# A helical minibinder against an archaeal nucleotidyl transferase domain

The starting design was a 63-residue minibinder that laid two helices against a polymerase nucleotidyl transferase domain-containing protein from a Candidatus Heimdallarchaeota archaeon.

Target sequence: MKELGGGFEEFIKKAITCLEELNINYCVVGAIAASYYGSIRSTEDLDIIIALSPQEITIINNLVGCLKSQEIDIFEREFVKGLQERSHITAFDEKTYFYRVDFKGVYTNLDKETMRKKRRVTLFDKLEVWLTTPEIQIVAKLLPGMRTEKDILDVKNILQNYQQDLNWEYLNKIAKQYKVKKILETIIKQ

Starting design: MKLKKEILEYLYDEHKEFSSFQIDKLREYLKENNGKDGKSFIVQYLIKFLRKIHRIFEELLKQ

Co-folded model of the target and the binder:
Amino acid sequence: MKELGGGFEEFIKKAITCLEELNINYCVVGAIAASYYGSIRSTEDLDIIIALSPQEITIINNLVGCLKSQEIDIFEREFVKGLQERSHITAFDEKTYFYRVDFKGVYTNLDKETMRKKRRVTLFDKLEVWLTTPEIQIVAKLLPGMRTEKDILDVKNILQNYQQDLNWEYLNKIAKQYKVKKILETIIKQ
Amino acid sequence: MKLKKEILEYLYDEHKEFSSFQIDKLREYLKENNGKDGKSFIVQYLIKFLRKIHRIFEELLKQ
């Protein structure tokens, strides 16, 4: 029996609905974004940049409360400390602990750019979400410390599927700014 | 409870680091088996147990 598609979709809907109902500024990144831009592969992780500071205690408590009500295992102090420490904040599907959402704050200049450039898209027929751009996905996956086999494959697939729709001027600008232009050119020539 | 806050915060941080690593390993097991084998129930229970301990720290530190 395979539960991953339906169960993960429901998990994503639960987490996104909490963010939307509380009017929280966020952006979906990572494997879900890569899949949207044509790098389809299975994932059990939802990755979100969230524009909250650790001082926004009331909205953090409201978000954590909403997530808990949706059977997503996360705690208030854990969320605040994660933002304070500029780390990832991980919440789990309480029924199985198989699916997870990773939150990170707006920590880097690339995170800030992501929040400025995010796009409104529809997932799963009806779920409207804020999603990163294909150009930022490419650069993020090529940063030092990234570049796993999955990251490189995602970059290749996005380049193949979105070549005509990419803003190449913008992509080249941010690739130069984040010092990944050389590796990007190498991948393009392959 | 009269446990010093400094000690409790230290134990919270230690538990958070330890359990995060453990949960990552246990979750990788679940991914590799799609949650289908008989050990998956025990693995999920261990993750839940580690999260219950974390909940206790969260409650103690509220005061």

On the binder's first helix, Glu9, Asp13, Asp24 and Arg27 formed salt bridges with the target's Arg77, Lys81, Arg100 and Asp45, respectively, while Ile23 and Leu30 rested on the target's Phe92 and Phe98. The second helix covered the target's Phe75 and Tyr97, with binder Arg51 reaching between them to target Asp73 and Glu78.

All structures and binding effects described here were computed, not measured. Each candidate was compared with the parent sequence, meaning the best design up to that point.

## 1. L61I

L61I was predicted to be harmful. Near the end of the binder's second helix, isoleucine still lay against target Arg77, as leucine had. However, binder Tyr12 lost its packing on target Lys81, and binder His54 its packing on target Glu78. Branching closer to the backbone may have nudged the helices out of place, so Leu61 stayed.

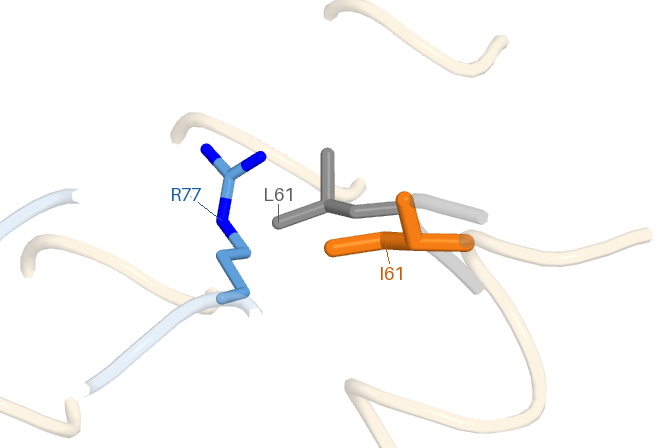
L61I beside target Arg77, with the old side chain in gray, the new one in orange and target residues in blue. Each close-up shows one of several predicted models, with close polar atoms joined by dashes; the discussion ignores those that don't recur across predictions.

## 2. Y12D + R55N

Y12D + R55N was expected to hurt badly, and no reliable binding pose emerged. Binder Tyr12 had covered target Arg77 and Lys81, while binder Arg55 had lain on target Phe75 and paired with Glu94. Both replacements were shorter and probably supplied less contact surface, though neither could be blamed individually.

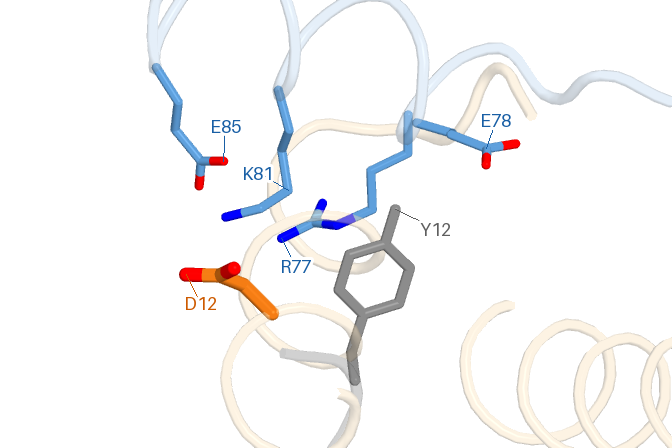
Y12D, overlaid on the parent pose, near target Arg77, Glu78, Lys81 and Glu85.

## 3. I47K + K48E

The prediction for I47K + K48E was also very harmful, leaving the binder's placement uncertain. Both original residues, on the second helix, had packed against target Tyr97. The pair put a charge where isoleucine had met the ring and brought an acid near target Glu94. Either could have been costly.

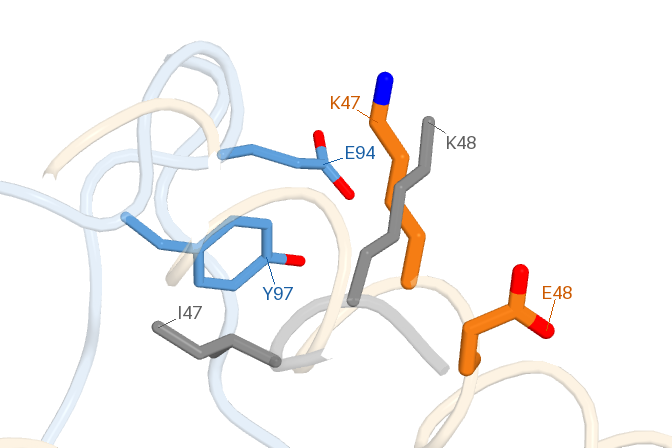
I47K + K48E, superimposed on the parent pose, with target Glu94 and Tyr97.

## 4. K31I

K31I alone was expected to hurt severely. Lys31, late in the binder's first helix, had touched target Glu44 and Phe98, and with isoleucine the complex could not be modelled confidently. Lysine's flexible chain and positive tip probably suited this partly aromatic, partly acidic spot better than a short, branched hydrocarbon.

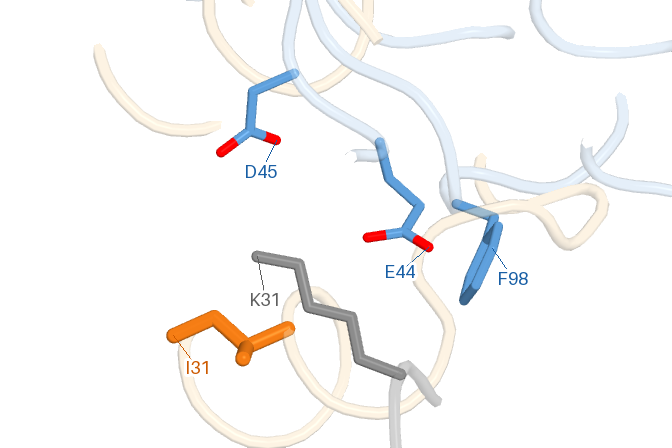
K31I, placed on the parent pose, near target Glu44, Asp45 and Phe98.

## 5. K16R + Q44L

K16R + Q44L was predicted to be helpful and became the parent sequence. On the first helix, Lys16 had only grazed target Gly82 and Glu85. Arginine formed a salt bridge with Glu85 and packed on target Lys81, despite their like charges. On the second helix, Leu44 gave up glutamine's hydrogen bond to the backbone of target Thr96 and only brushed Thr96 and Tyr97. The contacts suggested arginine as the source of the gain, but the mutations were not tested apart.

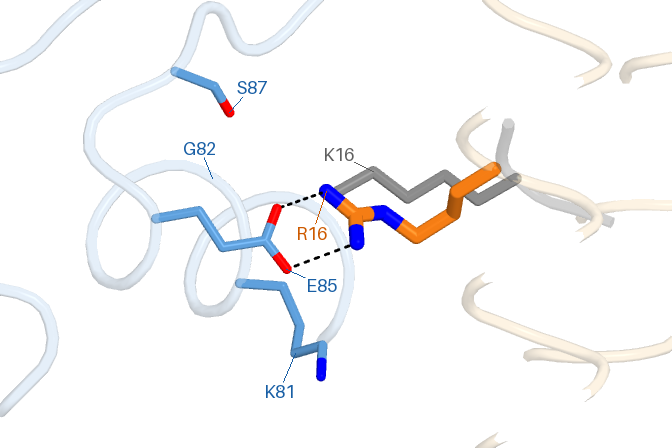
K16R with target Lys81, Gly82, Glu85 and Ser87.

## 6. K31I

Repeated on the new parent sequence, K31I was again predicted to be very harmful, with no dependable pose. Here binder Lys31 had formed a salt bridge with target Asp45, which isoleucine could not replace. The same result in both backgrounds supported a preference for positive charge at this acidic edge.

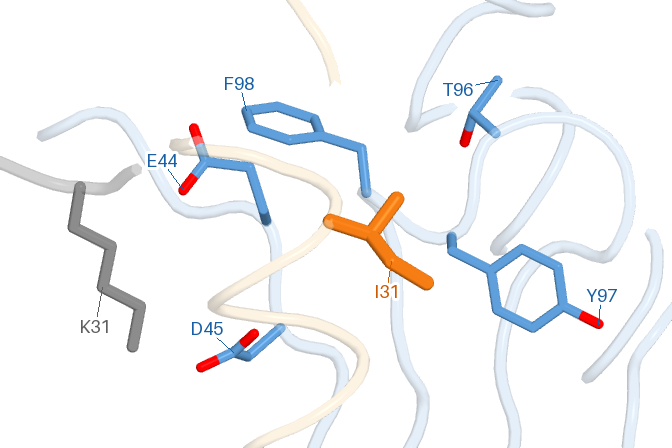
K31I, overlaid on the parent pose, among target Glu44, Asp45, Thr96, Tyr97 and Phe98.

## 7. I23W + E58K

I23W + E58K was expected to hurt greatly and produced no convincing complex. Binder Ile23 had rested on target Phe92, where tryptophan may have been too bulky. Binder Glu58 had packed on target Phe75 and hydrogen-bonded to the backbone of Glu78. Lysine removed a like-charge pairing with Glu78, but its side chain could not accept a hydrogen bond.

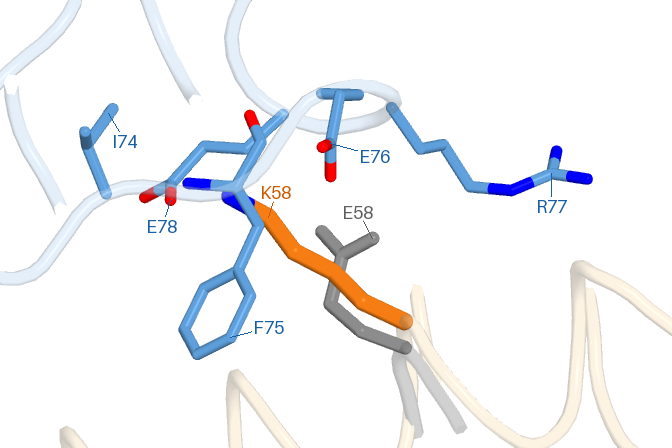
E58K, set on the parent pose, beside the target stretch from Ile74 to Glu78.

## 8. R16Y + R55V

A large harmful effect was predicted for R16Y + R55V, which had no trustworthy pose. Tyrosine could not reproduce the salt bridge from binder Arg16 to target Glu85, and valine lacked the reach that had let binder Arg55 lie on target Phe75. How much each mattered remained unknown.

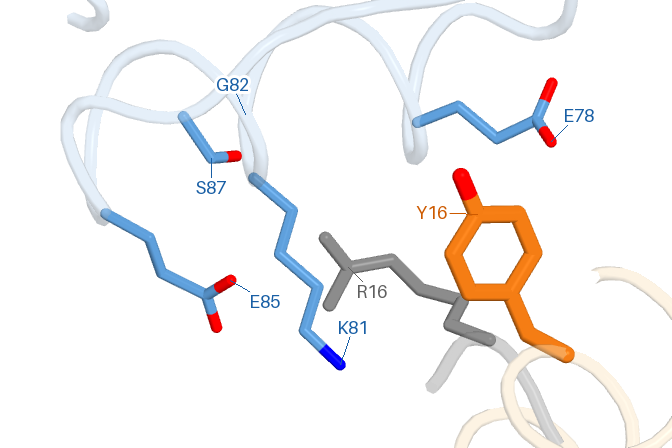
R16Y with target Glu78, Lys81, Gly82, Glu85 and Ser87.

## 9. K36E + R51K

K36E + R51K was expected to hurt badly, and its binding position was unresolved. Binder Lys36, in the connecting loop, had touched target Met1. Binder Arg51 had bridged target Asp73 and Glu78 while packing on Phe92 and Tyr97. Lysine kept the charge but lacked arginine's flat, branched tip, a plausible cost, although the loop's charge reversal may also have contributed.

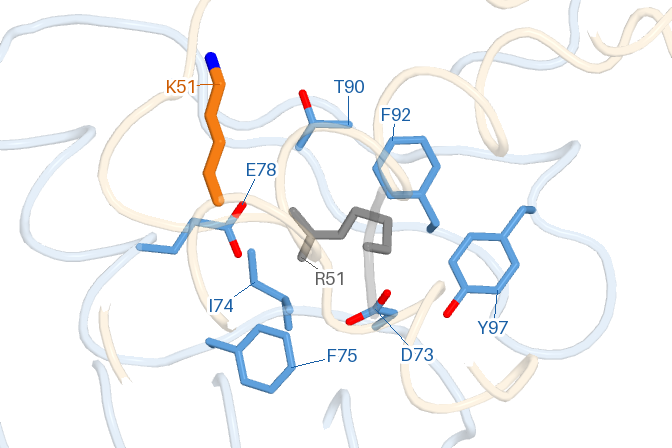
R51K, superimposed on the parent pose, near target Asp73, Phe75, Glu78, Phe92 and Tyr97.

## 10. R16K + G35I

R16K + G35I was predicted to be strongly harmful, without a credible pose. The first mutation removed the arginine that had paired with target Glu85, but the starting design had docked with lysine there. That cast suspicion on binder Gly35, which made no lasting target contact but may have allowed a loop shape that isoleucine disfavored.

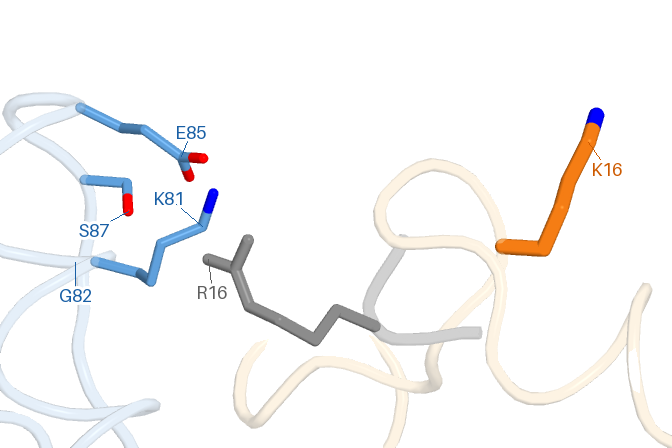
R16K, overlaid on the parent pose, with target Lys81, Gly82, Glu85 and Ser87.

## 11. L30R

On its own, L30R was expected to hurt severely and left the binder without a well-defined position. Leu30 on the first helix had packed against target Phe98. Arginine probably spoiled that hydrophobic match by bringing in a long, charged side chain.

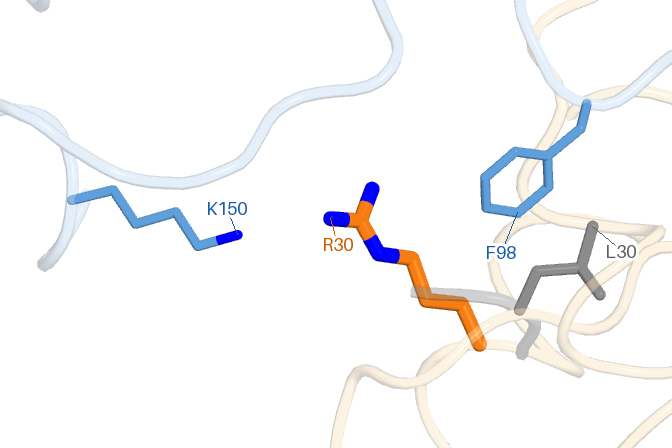
L30R, placed on the parent pose, near target Phe98 and Lys150.

## 12. K36R + I47V

Although chemically conservative, K36R + I47V was predicted to be very harmful. Arg36 in the binder's loop lost lysine's contact with target Met1, while the smaller Val47 still packed on target Tyr97. These modest differences did not explain the size of the effect.

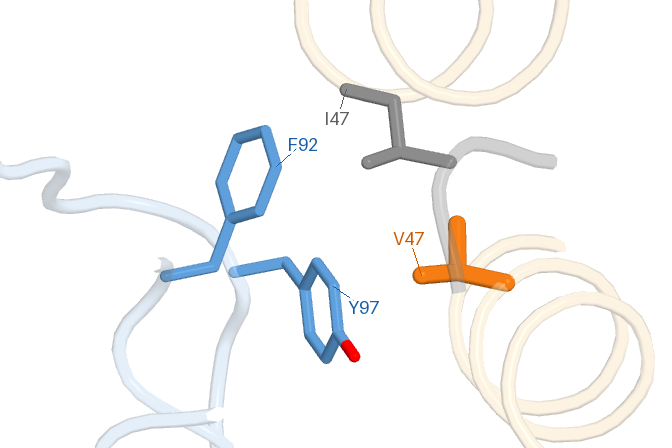
I47V beside target Phe92 and Tyr97.

## 13. E58D

E58D was expected to hurt. The shorter acid on the second helix gained a salt bridge with target Arg77 but lost glutamate's packing on Phe75 and its hydrogen bond to the Glu78 backbone. Binder Tyr12 also lost its bond to that backbone, and binder Arg51 came off target Phe92. New contacts from binder Arg27 to target Tyr97 and binder Leu44 to target Thr96 apparently did not compensate, suggesting that glutamate's reach mattered more than an added charge pair.

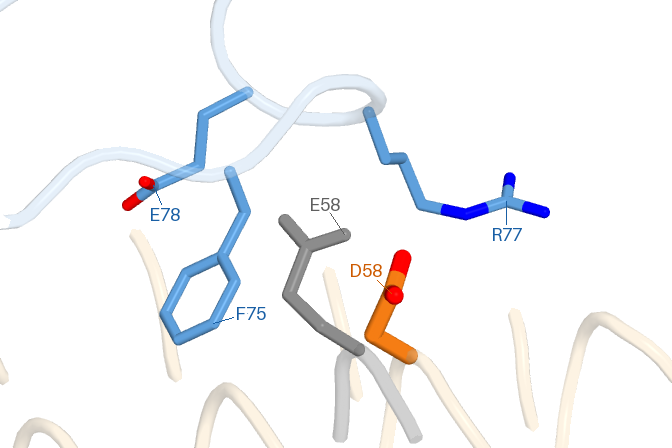
E58D with target Phe75, Arg77 and Glu78.

## 14. Y12I + G38L

The predicted effect of Y12I + G38L was highly harmful, and the pose was unreliable. Binder Tyr12 had packed on target Arg77 and Lys81 and hydrogen-bonded to the Glu78 backbone. Isoleucine offered neither a ring nor a hydroxyl. Binder Gly38, at the start of the second helix, had no persistent target contact, but leucine there could have disturbed the fold.

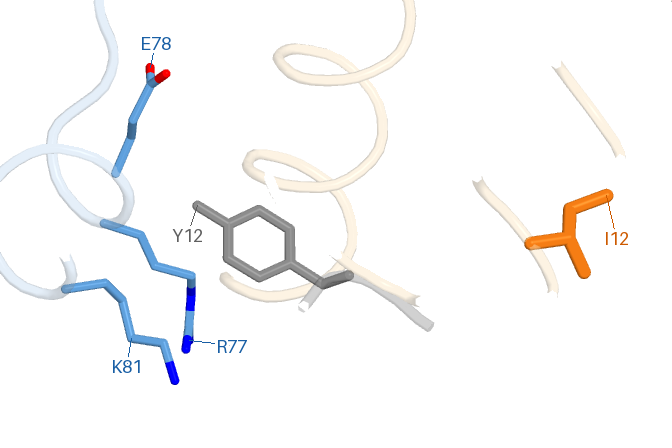
Y12I, set on the parent pose, near target Arg77, Glu78 and Lys81.

## 15. S20K + K48R

S20K + K48R was expected to help, and both mutations were carried forward. Binder Ser20 had made no regular target contact, whereas lysine reached the backbone of target His88 with a hydrogen bond. Binder Arg48 kept lysine's packing on target Tyr97 and added a hydrogen bond to the Lys95 backbone. Elsewhere, binder Arg27 gained a bond to the Tyr97 backbone, while binder Arg51 lost contact with target Phe92. Longer hydrogen-bond donors seemed to suit these target loops, though neither mutation was isolated.

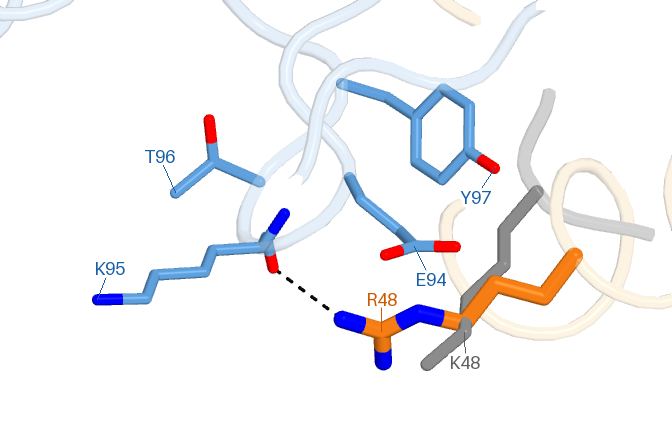
K48R beside target Glu94, Lys95, Thr96 and Tyr97.

## 16. I47L + R48Y

I47L + R48Y was predicted to be very harmful. Binder Leu47 still touched target Tyr97, but Tyr48 made no sustained contact, giving up arginine's packing on Tyr97 and its bond to the target Lys95 backbone. The binder also shifted: its Tyr12 moved from target Arg77 to Phe75, and its Asp13 switched from target Lys81 to Arg77. Losing the Arg48 contacts may have allowed this slide.

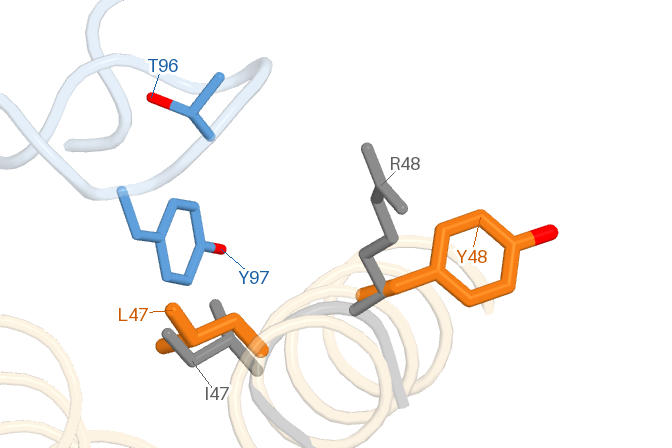
I47L + R48Y near target Thr96 and Tyr97, with the parent binder overlaid on the new pose.

## 17. E17K

E17K was predicted to be helpful and was kept. Glu17 on the first helix had no steady partner on the target, and lysine only skimmed target Glu85. Neighboring binder Arg16 gained packing on target Glu78. With so little direct contact, the benefit probably came from replacing a negative charge with a positive one near those acids.

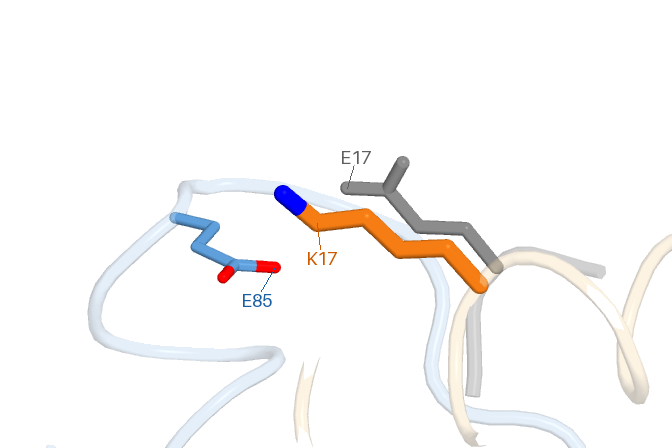
E17K near target Glu85.

## What the predictions favored

The best design was the last candidate, carrying K16R + E17K + S20K + Q44L + K48R. It had a confidently modelled interface and was predicted to bind far better than the starting design.

Final design: MKLKKEILEYLYDEHRKFSKFQIDKLREYLKENNGKDGKSFIVLYLIRFLRKIHRIFEELLKQ

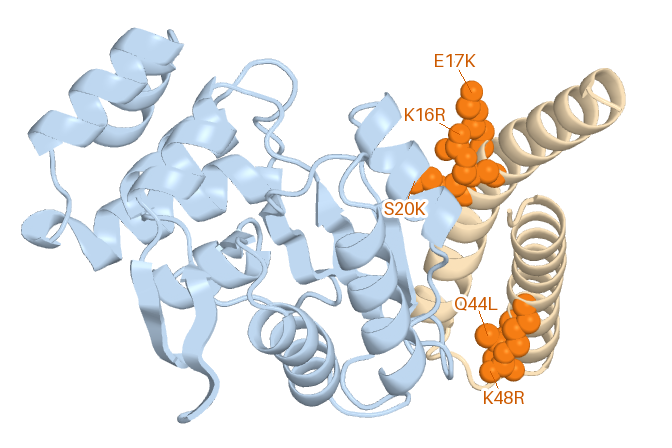
The final complex, with the target in pale blue, the binder in pale orange and side chains that differ from the start as orange spheres.

The predictions favored hydrophobic side chains on the target's exposed rings: binder Ile23 on Phe92, Leu30 on Phe98 and Ile47 on Tyr97. Around target Phe75, Arg77 and Glu78, they favored the binder's original Tyr12, Arg55, Glu58 and Leu61. Even the close substitutes aspartate at 58 and isoleucine at 61 were expected to hurt.

Long, positive side chains suited the acidic patches. Binder Arg27 and Lys31 faced target Glu44 and Asp45, Arg51 engaged Asp73 and Glu78, and Arg16 and Lys17 lay by Glu85. Binder Lys20 and Arg48 reached the target backbone at His88 and Lys95, while binder Asp13 and Asp24 complemented target Lys81 and Arg100.

The clearest things to avoid were arginine in place of Leu30 and isoleucine in place of Lys31, each predicted to be very harmful alone. Shortening the binder's Tyr12 or Arg55, replacing its Ile47 or Arg51, or altering its Gly35, Lys36 or Gly38 also looked risky, though that evidence came only from paired mutations.